# An antibody interface on a HicB-like antitoxin

A surface that mixes acidic and nonpolar side chains poses a chemical problem: a binder must cover the greasy patches without stripping water from charges that it cannot then satisfy. The target here, a HicB-like antitoxin domain-containing protein from Methanosphaerula palustris, presented such a mixture across its strands, loops and helices.

The target sequence was: MRYLNYRILLRKEPESGYTTVTVPMLPGCVTYGETIDDAITMAREAIELSIEDLQEKGEDIPTEEGLLEYILTIEAHA

The starting antibody Fv was: VH: QVQLQESGPGLVKPSETLSLTCSISGVELKRNYWSWIRQSPGKGLEWIGYIFQFVKKIYNPSLKSRLTISVDTSKNQFSLKITSVTAADTAVYYCASGVIAFSNRLQYWGQGTPVTVSS VL: EIVLTQSPATLSVSPGGRASLSCRASQSIGNYLSWYQQKPGQAPRLVIYGVNYRETDISPRFSGSRSGTDFNLTISRMQSGDFAVYFCQQYDSLYPTFGQGTKLEIK

Structure prediction before any mutation:
């Protein structure tokens, strides 16, 4: 069985201290954790449940095949 | 099939505690986020808070000092308490839920229960 | 706090007509926006999530779109069951917020 890979985006919420996680390829997939490690654990479970839900509905499972990610550094002006 | 039903007193006196329970069937408690939302004529829909994995809680900051949300796994229920209520807490209260992966996608709702804060 | 501003407050449409409801977010929320339908005496019902994904059993007459922080719900060929109050809701934040609602009524 091949592994499926999904990017996750983590953002720390200033007031609560929780870390939110979004999964770009699975737009209904949003979760959070108390720490970064907890948020990653929650994201894994959320992704697995999202795939399970798609399978139960007989829908195609999105993949990140062909996706390229790049980070640009920009000088900010004051 | 997921079914939610709110229960609790429809009338609460000012300064007392509003206490509601949501009975759950058709889903394992651990798989879902368990939310309370209220609706009033003056403020529309207002998210109150949610609990997941039995103990992890996120509360609306404006209500946080007065809120408790908890789960009773033996009864398959989760509850809401709001202390020191005022007329501003008069609303229809809903429990609602979705799977953990879809926490802000409220797929299942209870019927709603009106609560009036009045002497 | 992310504020969602819906317009118009009330929209009158003839049966068979087309409705377009607007929701504007006070900051970027990406595609993390849902629409709910509420009829008198009933709980809200999720109709669209993620801007343009229809919930189970929602007619293709319902569609959603986004331009920046402006979001629209469009209902074509209006039927009697479509006249209701509609709310947008953002889920980009730990703290979900709702718009104040648009009442869609028979012209």
């Amino acid at each position: 069985m091949r592994y499926l890979n999904y990017r996750i985006l983590l953002r720390k919420e200033p007031e609560s201290g929780y870390t939110t996680v979004t999964v770009p390829m699975l737009p209904g997939c949003v979760t959070y954790g108390e720490t970064i490690d907890d948020a990653i654990t929650m994201a894994r479970e959320a992704i697995e449940l999202s795939i399970e839900d798609l399978q139960e509905k007989g829908e195609d499972i999105p993949t990140e095949e062909g996706l390229l990610e790049y980070i640009l550094t920009i000088e900010a002006h004051a | 099939q997921v079914q939610l039903q709110e229960s609790g007193p429809g009338l609460v006196k000012p300064s007392e505690t509003l206490s509601l329970t949501c009975s759950i069937s058709g889903v394992e408690l651990k798989r879902n986020y368990w939310s309370w939302i209220r609706q009033s004529p003056g403020k529309g829909l207002e998210w109150i808070g949610y609990i997941f994995q039995f103990v992890k809680k996120i509360y609306n900051p404006s209500l946080k000092s007065r809120l408790t949300i908890s789960v009773d796994t033996s009864k398959n229920q989760f509850s809401l308490k709001i202390t020191s209520v005022t007329a501003a807490d008069t609303a229809v209260y809903y429990c609602a839920s979705g799977v953990i992966a879809f926490s802000n996608r409220l797929q299942y709702w209870g019927q709603g229960t009106p609560v009036t804060v009045s002497s | 706090e992310i504020v969602l501003t819906q317009s118009p407050a009330t929209l009158s449409v003839s049966p068979g007509g087309r409705a377009s409801l607007s929701c504007r977010a006070s900051q970027s929320i990406g595609n993390y926006l849902s629409w709910y339908q509420q009829k008198p005496g009933q709980a809200p019902r999720l109709v669209i999530y993620g801007v343009n994904y229809r919930e189970t059993d929602i007619s293709p007459r319902f569609s959603g779109s986004r331009s920046g922080t402006d979001f629209n719900l469009t209902i074509s060929r209006m039927q009697s069951g479509d006249f209701a109050v509609y709310f947008c809701q953002q889920y980009d934040s730990l703290y979900p917020t709702f718009g104040q609602g648009t009442k869609l009524e028979i012209k």

Every structure and effect described here came from computational prediction, and none was measured. Each variant was built on the best design so far, the baseline, and compared with it. Binder residues are labelled VH or VL and numbered sequentially along each chain, rather than by an antibody numbering scheme.

## The CDR loops and the target's strands

The first variant combined VH A101P and F102N in CDR-H3. Neither original residue had assignable contacts, because the starting design had no reliable placement on the target. The prediction was that the pair left binding about unchanged. The placement remained uncertain, so no structural explanation was available, and the starting design was kept.

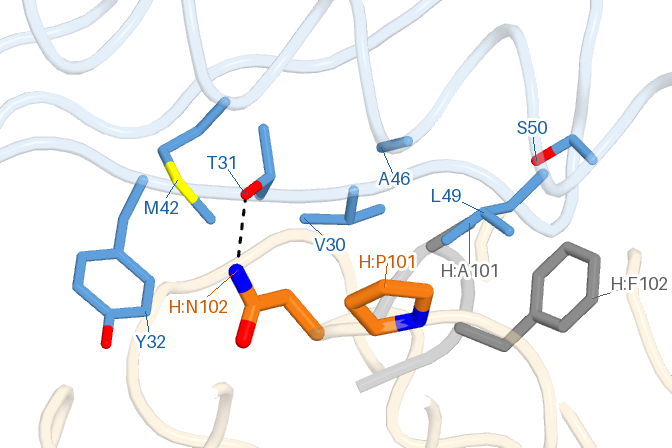
VH A101P and F102N are shown near target V30, Y32, M42 and L49, with old side chains in gray, new ones in orange and target residues in blue. The close-ups each come from a single predicted structure, whose polar contacts are dashed; some don't hold up in repeat predictions, and the text doesn't count them.

VH V55K in CDR-H2 and VL L94V in CDR-L3 likewise replaced residues without defined contacts. For this pair, the model indicated tighter binding, and the variant became the baseline. A definite pose emerged, in which VL V94 lay against target Y18 and Y32 and hydrogen-bonded through its backbone to E13. VH K55 made no persistent contact. The compact valine may have helped seat the loop beside the aromatic rings, although the two mutations were not separated.

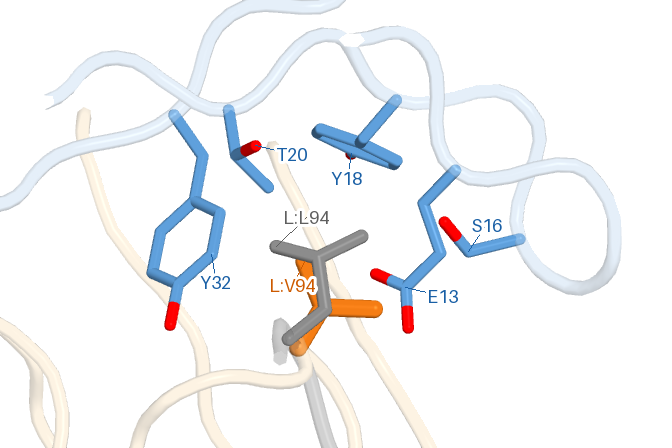
VL L94V is shown with target E13, Y18 and Y32.

VL Y32F and S93A each removed a hydroxyl. VL Y32 had rested on target T22 and V30, while VL S93 had hydrogen-bonded to target E13 and, through its backbone, to target Y32. The predicted effect was weaker binding, and both were discarded. The phenylalanine preserved the packing, but the alanine only grazed its partners. Loss of the serine's hydrogen bonds was the more plausible cause.

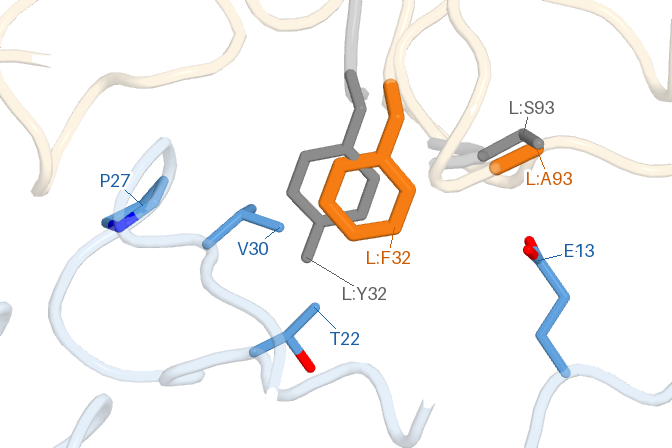
VL Y32F and S93A are shown with target E13, T22 and V30.

VH K56N removed a lysine paired with target D38, and VL Y32E replaced the ring covering target T22 and V30. This variant was expected to bind about as strongly as the baseline, which stayed in place. The asparagine merely brushed target Y18 and E34, and the glutamate kept only the V30 contact. Neither the salt bridge nor the ring appeared essential.

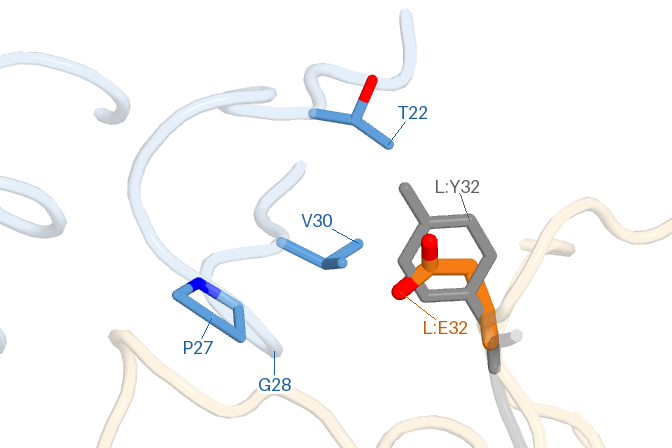
VL Y32E is shown with target T22, P27, G28 and V30.

## CDR-H3 and the surface around target G28

VH Y33F altered a CDR-H1 residue that hydrogen-bonded to target T31 and packed against Y32; VL Y49L altered a framework residue lying on target G28. Carrying both, the binder was essentially unchanged in predicted binding, and neither was retained. The leucine still covered G28, but VH F33 lost steady contact. VH Y50 moved against target Y32, perhaps offsetting this and other losses.

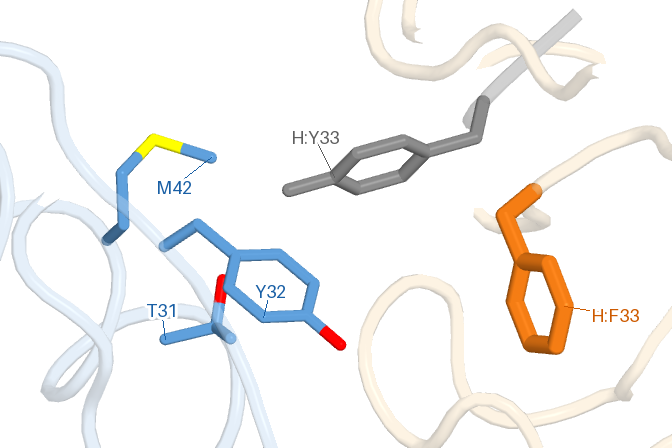
VH Y33F is shown with target T31, Y32 and M42.

VH F102I and VL Y32P replaced two aromatic residues, the former touching target G28, C29 and S50, the latter T22 and V30. With these mutations, the modelled binder held the target about as firmly, so the baseline stood. The isoleucine settled on target V30 and T31, while the proline disengaged. VH Y33 and I100 lost contacts, but VH R31 gained a salt bridge to target E56, suggesting an even exchange.

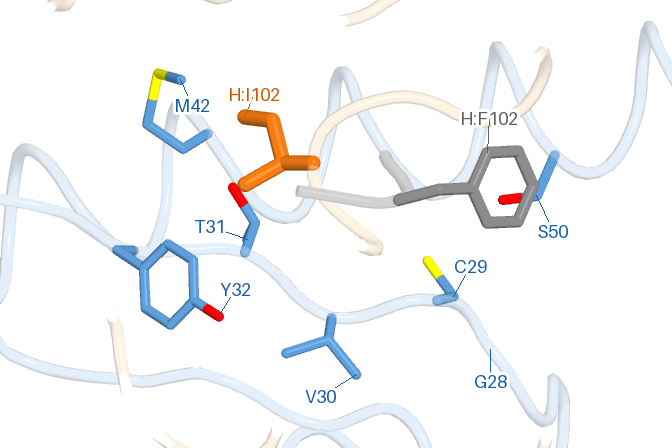
VH F102I is shown with target G28, C29, V30, T31 and S50.

VH F102G and VL Y49S stripped away both rings that lay on target G28. The prediction was again that binding stayed about the same, and the pair was set aside. The glycine scarcely reached G28, the serine had no lasting partner, and neighbouring CDR-H3 contacts disappeared. New contacts from VH R31, F52 and Q53 may have compensated.

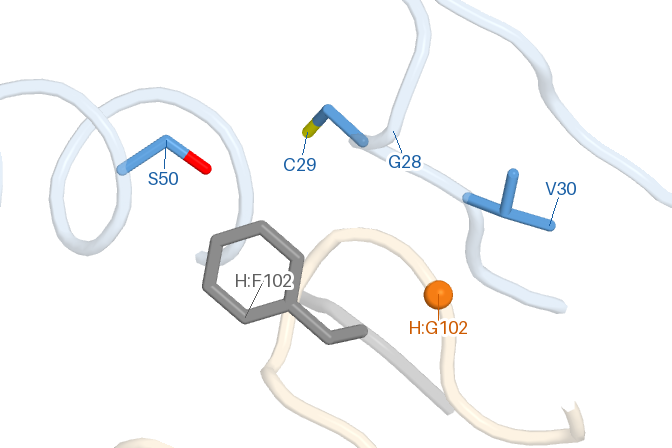
VH F102G is shown with target G28, C29, V30 and S50.

VH A101P returned, this time with VL D92Y. The alanine had touched target A46 and shared a backbone hydrogen bond with V30; the aspartate had formed a salt bridge and a backbone hydrogen bond with target R11. For this combination, the model indicated tighter binding, and it became the baseline. The proline gave up the hydrogen bond but packed on target A46 and L49, while the tyrosine both lay against R11 and hydrogen-bonded to it. Broader packing plausibly outweighed the lost charge pair. Proline had brought no gain in the earlier, unsettled complex, so any benefit from it probably depended on context.

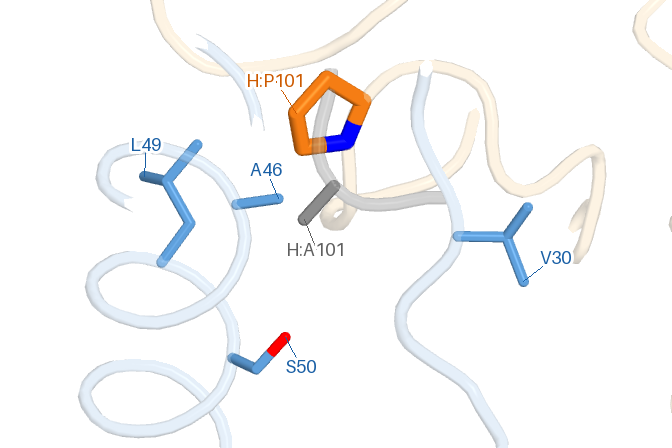
VH A101P is shown with target V30, A46, L49 and S50.

VH S103D and VL Y49E introduced two carboxylates, where the serine had lightly touched target G28 and V30 and the tyrosine had covered G28. The expected effect was weaker binding, and the variant was dropped. The aspartate only skimmed V30, the glutamate found no partner, and VH V99 and I100 lost packing on the target helix. Since leucine and serine had been tolerated at VL 49, unpaired charge or disturbance of CDR-H3 was a likelier cause than loss of the ring.

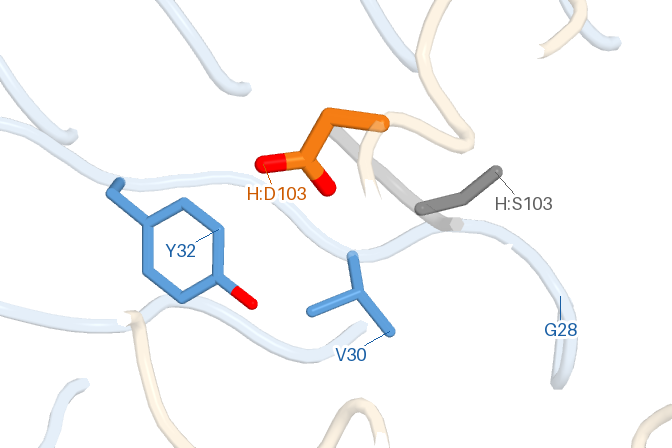
VH S103D is shown with target G28, V30 and Y32.

## CDR-L3 and the flanks of CDR-H3

VL S93H and V94Y enlarged adjacent residues. Both had hydrogen-bonded to target E13, the valine through its backbone, and the valine had also packed on target Y18 and Y32. This variant was predicted to bind less strongly and was not kept. Both new rings touched E13 without hydrogen-bonding to it, and the tyrosine reached target S16 and Y18 but not Y32. Bulk had apparently displaced a close polar fit.

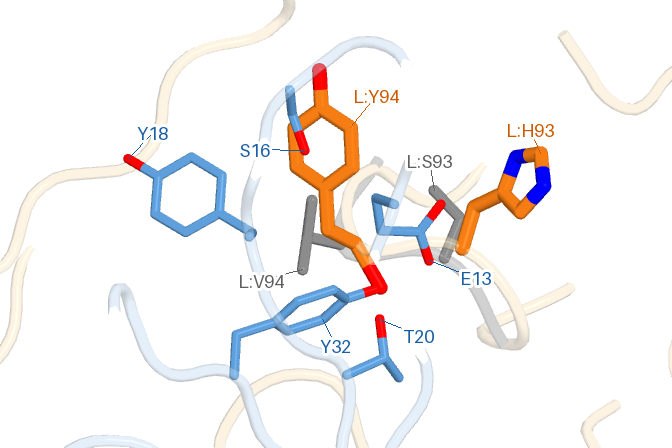
VL S93H and V94Y are shown with target E13, S16, Y18 and Y32.

VL S93H was then paired with VH S103Y, replacing the serine bonded to target E13 and the serine beside target G28 and V30. Carrying these, the binder was impaired in predicted binding, and the baseline remained. The histidine again lost the hydrogen bond, while the tyrosine made only marginal contact with V30. The result suggested a preference for serine at one or both positions, without distinguishing between them.

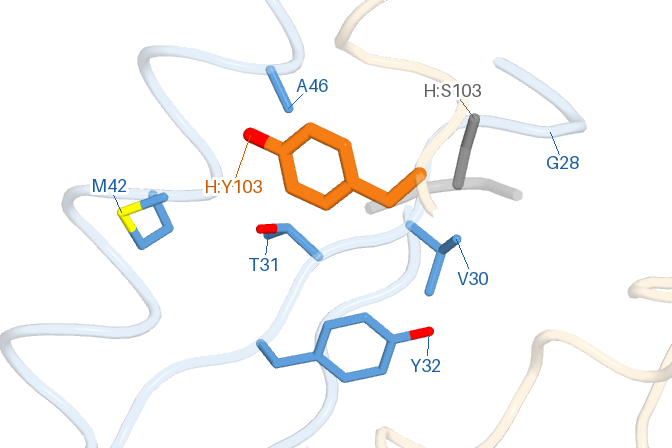
VH S103Y is shown with target G28, V30, Y32 and A46.

VH V99I changed a residue packed on target D53, and VH R105S removed a positive charge close to target K57. With both, the modelled binder held the target more firmly and became the baseline. Neither new side chain made steady contact, although VH F33's precursor, Y33, joined VH F52 against target Y32, and VH Q53 reached M42. Relief of charge repulsion was a reasonable explanation, but the isoleucine might also have reshaped the loop.

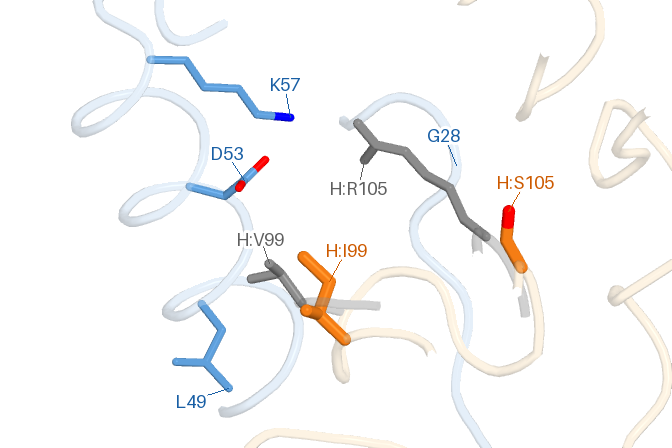
VH V99I and R105S are shown with target L49, D53 and K57.

## The helical face and the adjoining strand

VH Q53Y and K56N changed two residues that touched target M42. The glutamine had also hydrogen-bonded to E45, and the lysine had formed salt bridges with E34 and D38. The prediction was that binding changed little, and the baseline was retained. The tyrosine spread across target M42, E45 and L49, whereas the asparagine hardly reached M42. Added packing may have balanced the polar losses, or the salt bridges may have contributed little, as the earlier VH K56N variant had suggested.

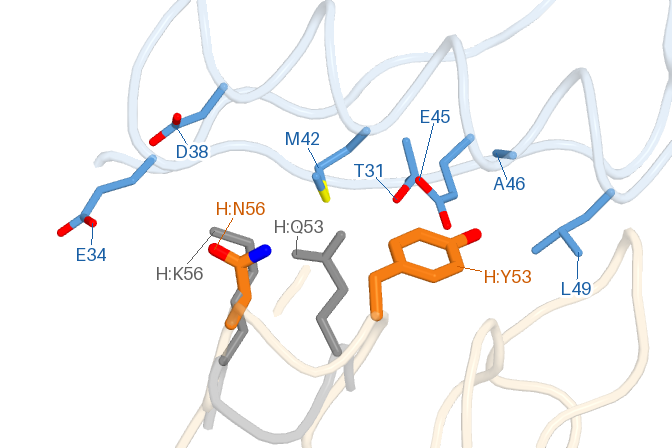
VH Q53Y and K56N are shown with target E34, D38, M42, E45 and L49.

VH Y33E and F102N removed one ring engaged with target T31 and Y32 and another resting on G28. For this pair, the model indicated looser binding, and it was discarded. The glutamate had no stable partner, the asparagine only grazed G28, and VL Y91 and Y92 lost their backbone hydrogen bonds to target Y32. Because even glycine had been tolerated at VH 102, the new charge at VH 33, facing an acidic target, was the stronger suspect.

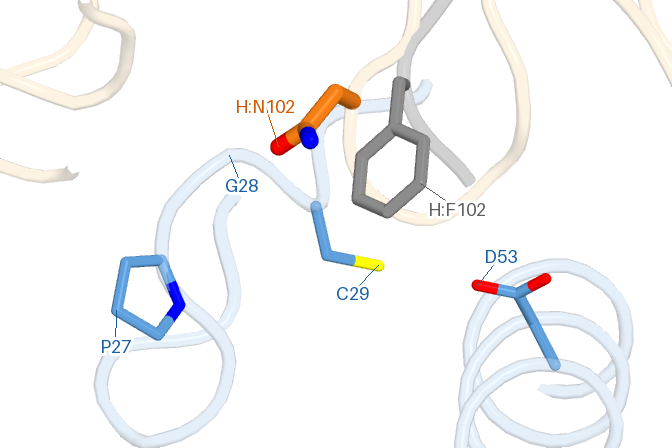
VH F102N is shown with target P27, G28, C29 and D53.

VH Y33F was revisited alongside VH I100T. The tyrosine had bonded to target T31 and packed on Y32, and the isoleucine had touched L49. The predicted effect was stronger binding, and the variant became the baseline. The phenylalanine kept the Y32 contact, while the threonine hydrogen-bonded to target D53. Its hydroxyl suited that carboxylate and may have supplied the gain, since VH Y33F had earlier been part of a neutral pair.

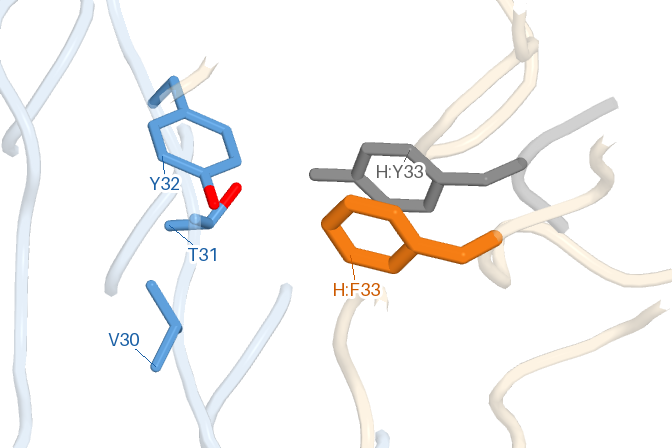
VH Y33F is shown with target V30, T31 and Y32.

VH G98A added a methyl group at a position without steady target contact, and VL Y32L replaced the ring on target T22 and V30. This variant was expected to bind less strongly and was not adopted. The alanine remained out of contact and the leucine kept only T22, while VH Q53, VH S103 and VL Y91 lost hydrogen bonds. Given the earlier tolerance of glutamate and proline at VL 32, the alanine may have distorted CDR-H3, though the contacts did not establish this.

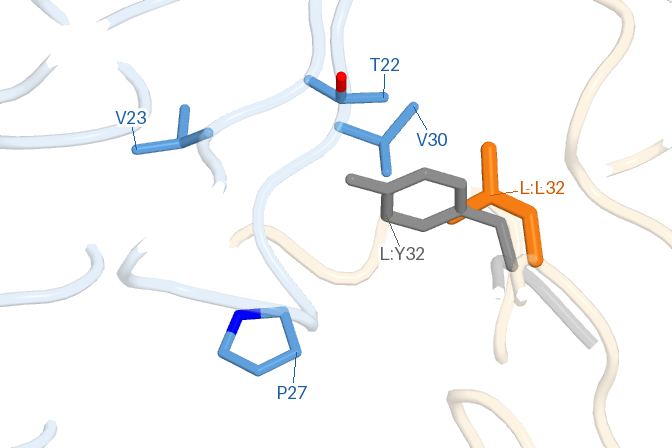
VL Y32L is shown with target T22, V23, P27 and V30.

## The interface as a whole

The best design carried VH Y33F, V55K, V99I, I100T, A101P and R105S, together with VL D92Y and L94V. Its predicted binding was far better than that of the starting design, and its interface was modelled with moderate confidence.

Its sequence was: VH: QVQLQESGPGLVKPSETLSLTCSISGVELKRNFWSWIRQSPGKGLEWIGYIFQFKKKIYNPSLKSRLTISVDTSKNQFSLKITSVTAADTAVYYCASGITPFSNSLQYWGQGTPVTVSS VL: EIVLTQSPATLSVSPGGRASLSCRASQSIGNYLSWYQQKPGQAPRLVIYGVNYRETDISPRFSGSRSGTDFNLTISRMQSGDFAVYFCQQYYSVYPTFGQGTKLEIK

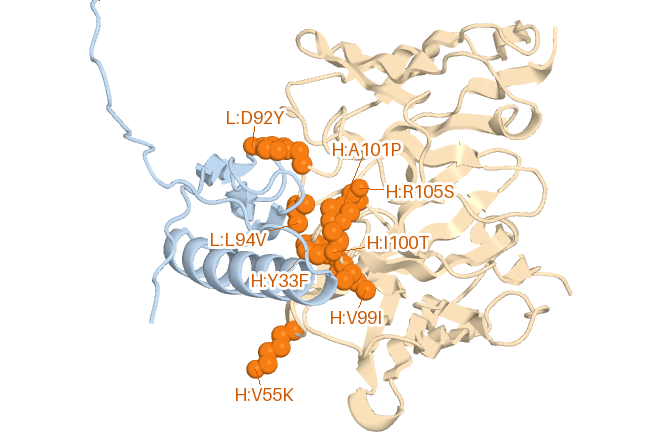
The final complex is shown with the target in pale blue, the binder in pale orange and side chains that differ from the start as orange spheres.

On the target's strands, the predictions favored a close-fitting CDR-L3: tyrosines at VL 91 and 92 covering target V30, T20 and T22, serine at VL 93 bonding to E13, and a compact valine at VL 94 against Y18 and Y32. Uncharged rings at VH 33 and 52 also enclosed target Y32.

Along the helix and adjoining loop, they favored a small hydroxyl at VH 100 for target D53, proline at VH 101 over G28, and serine at VH 103 bonding to the G28 backbone. VH F102 covered target A46 and L49, and VH K30, R31, Q53 and K56 met the target's acidic residues, although VH 53, 56 and 102 had tolerated substitution in earlier baselines.

Because mutations were always paired, these preferences remained inferences. The predictions argued against bulky residues at VL 93 and 94, loss of the VL 93 hydroxyl, and enlargement of VH 98 or 103. They also favored avoiding unpaired carboxylates at VH 33, VH 103 and VL 49, and keeping positive charge away from target K57.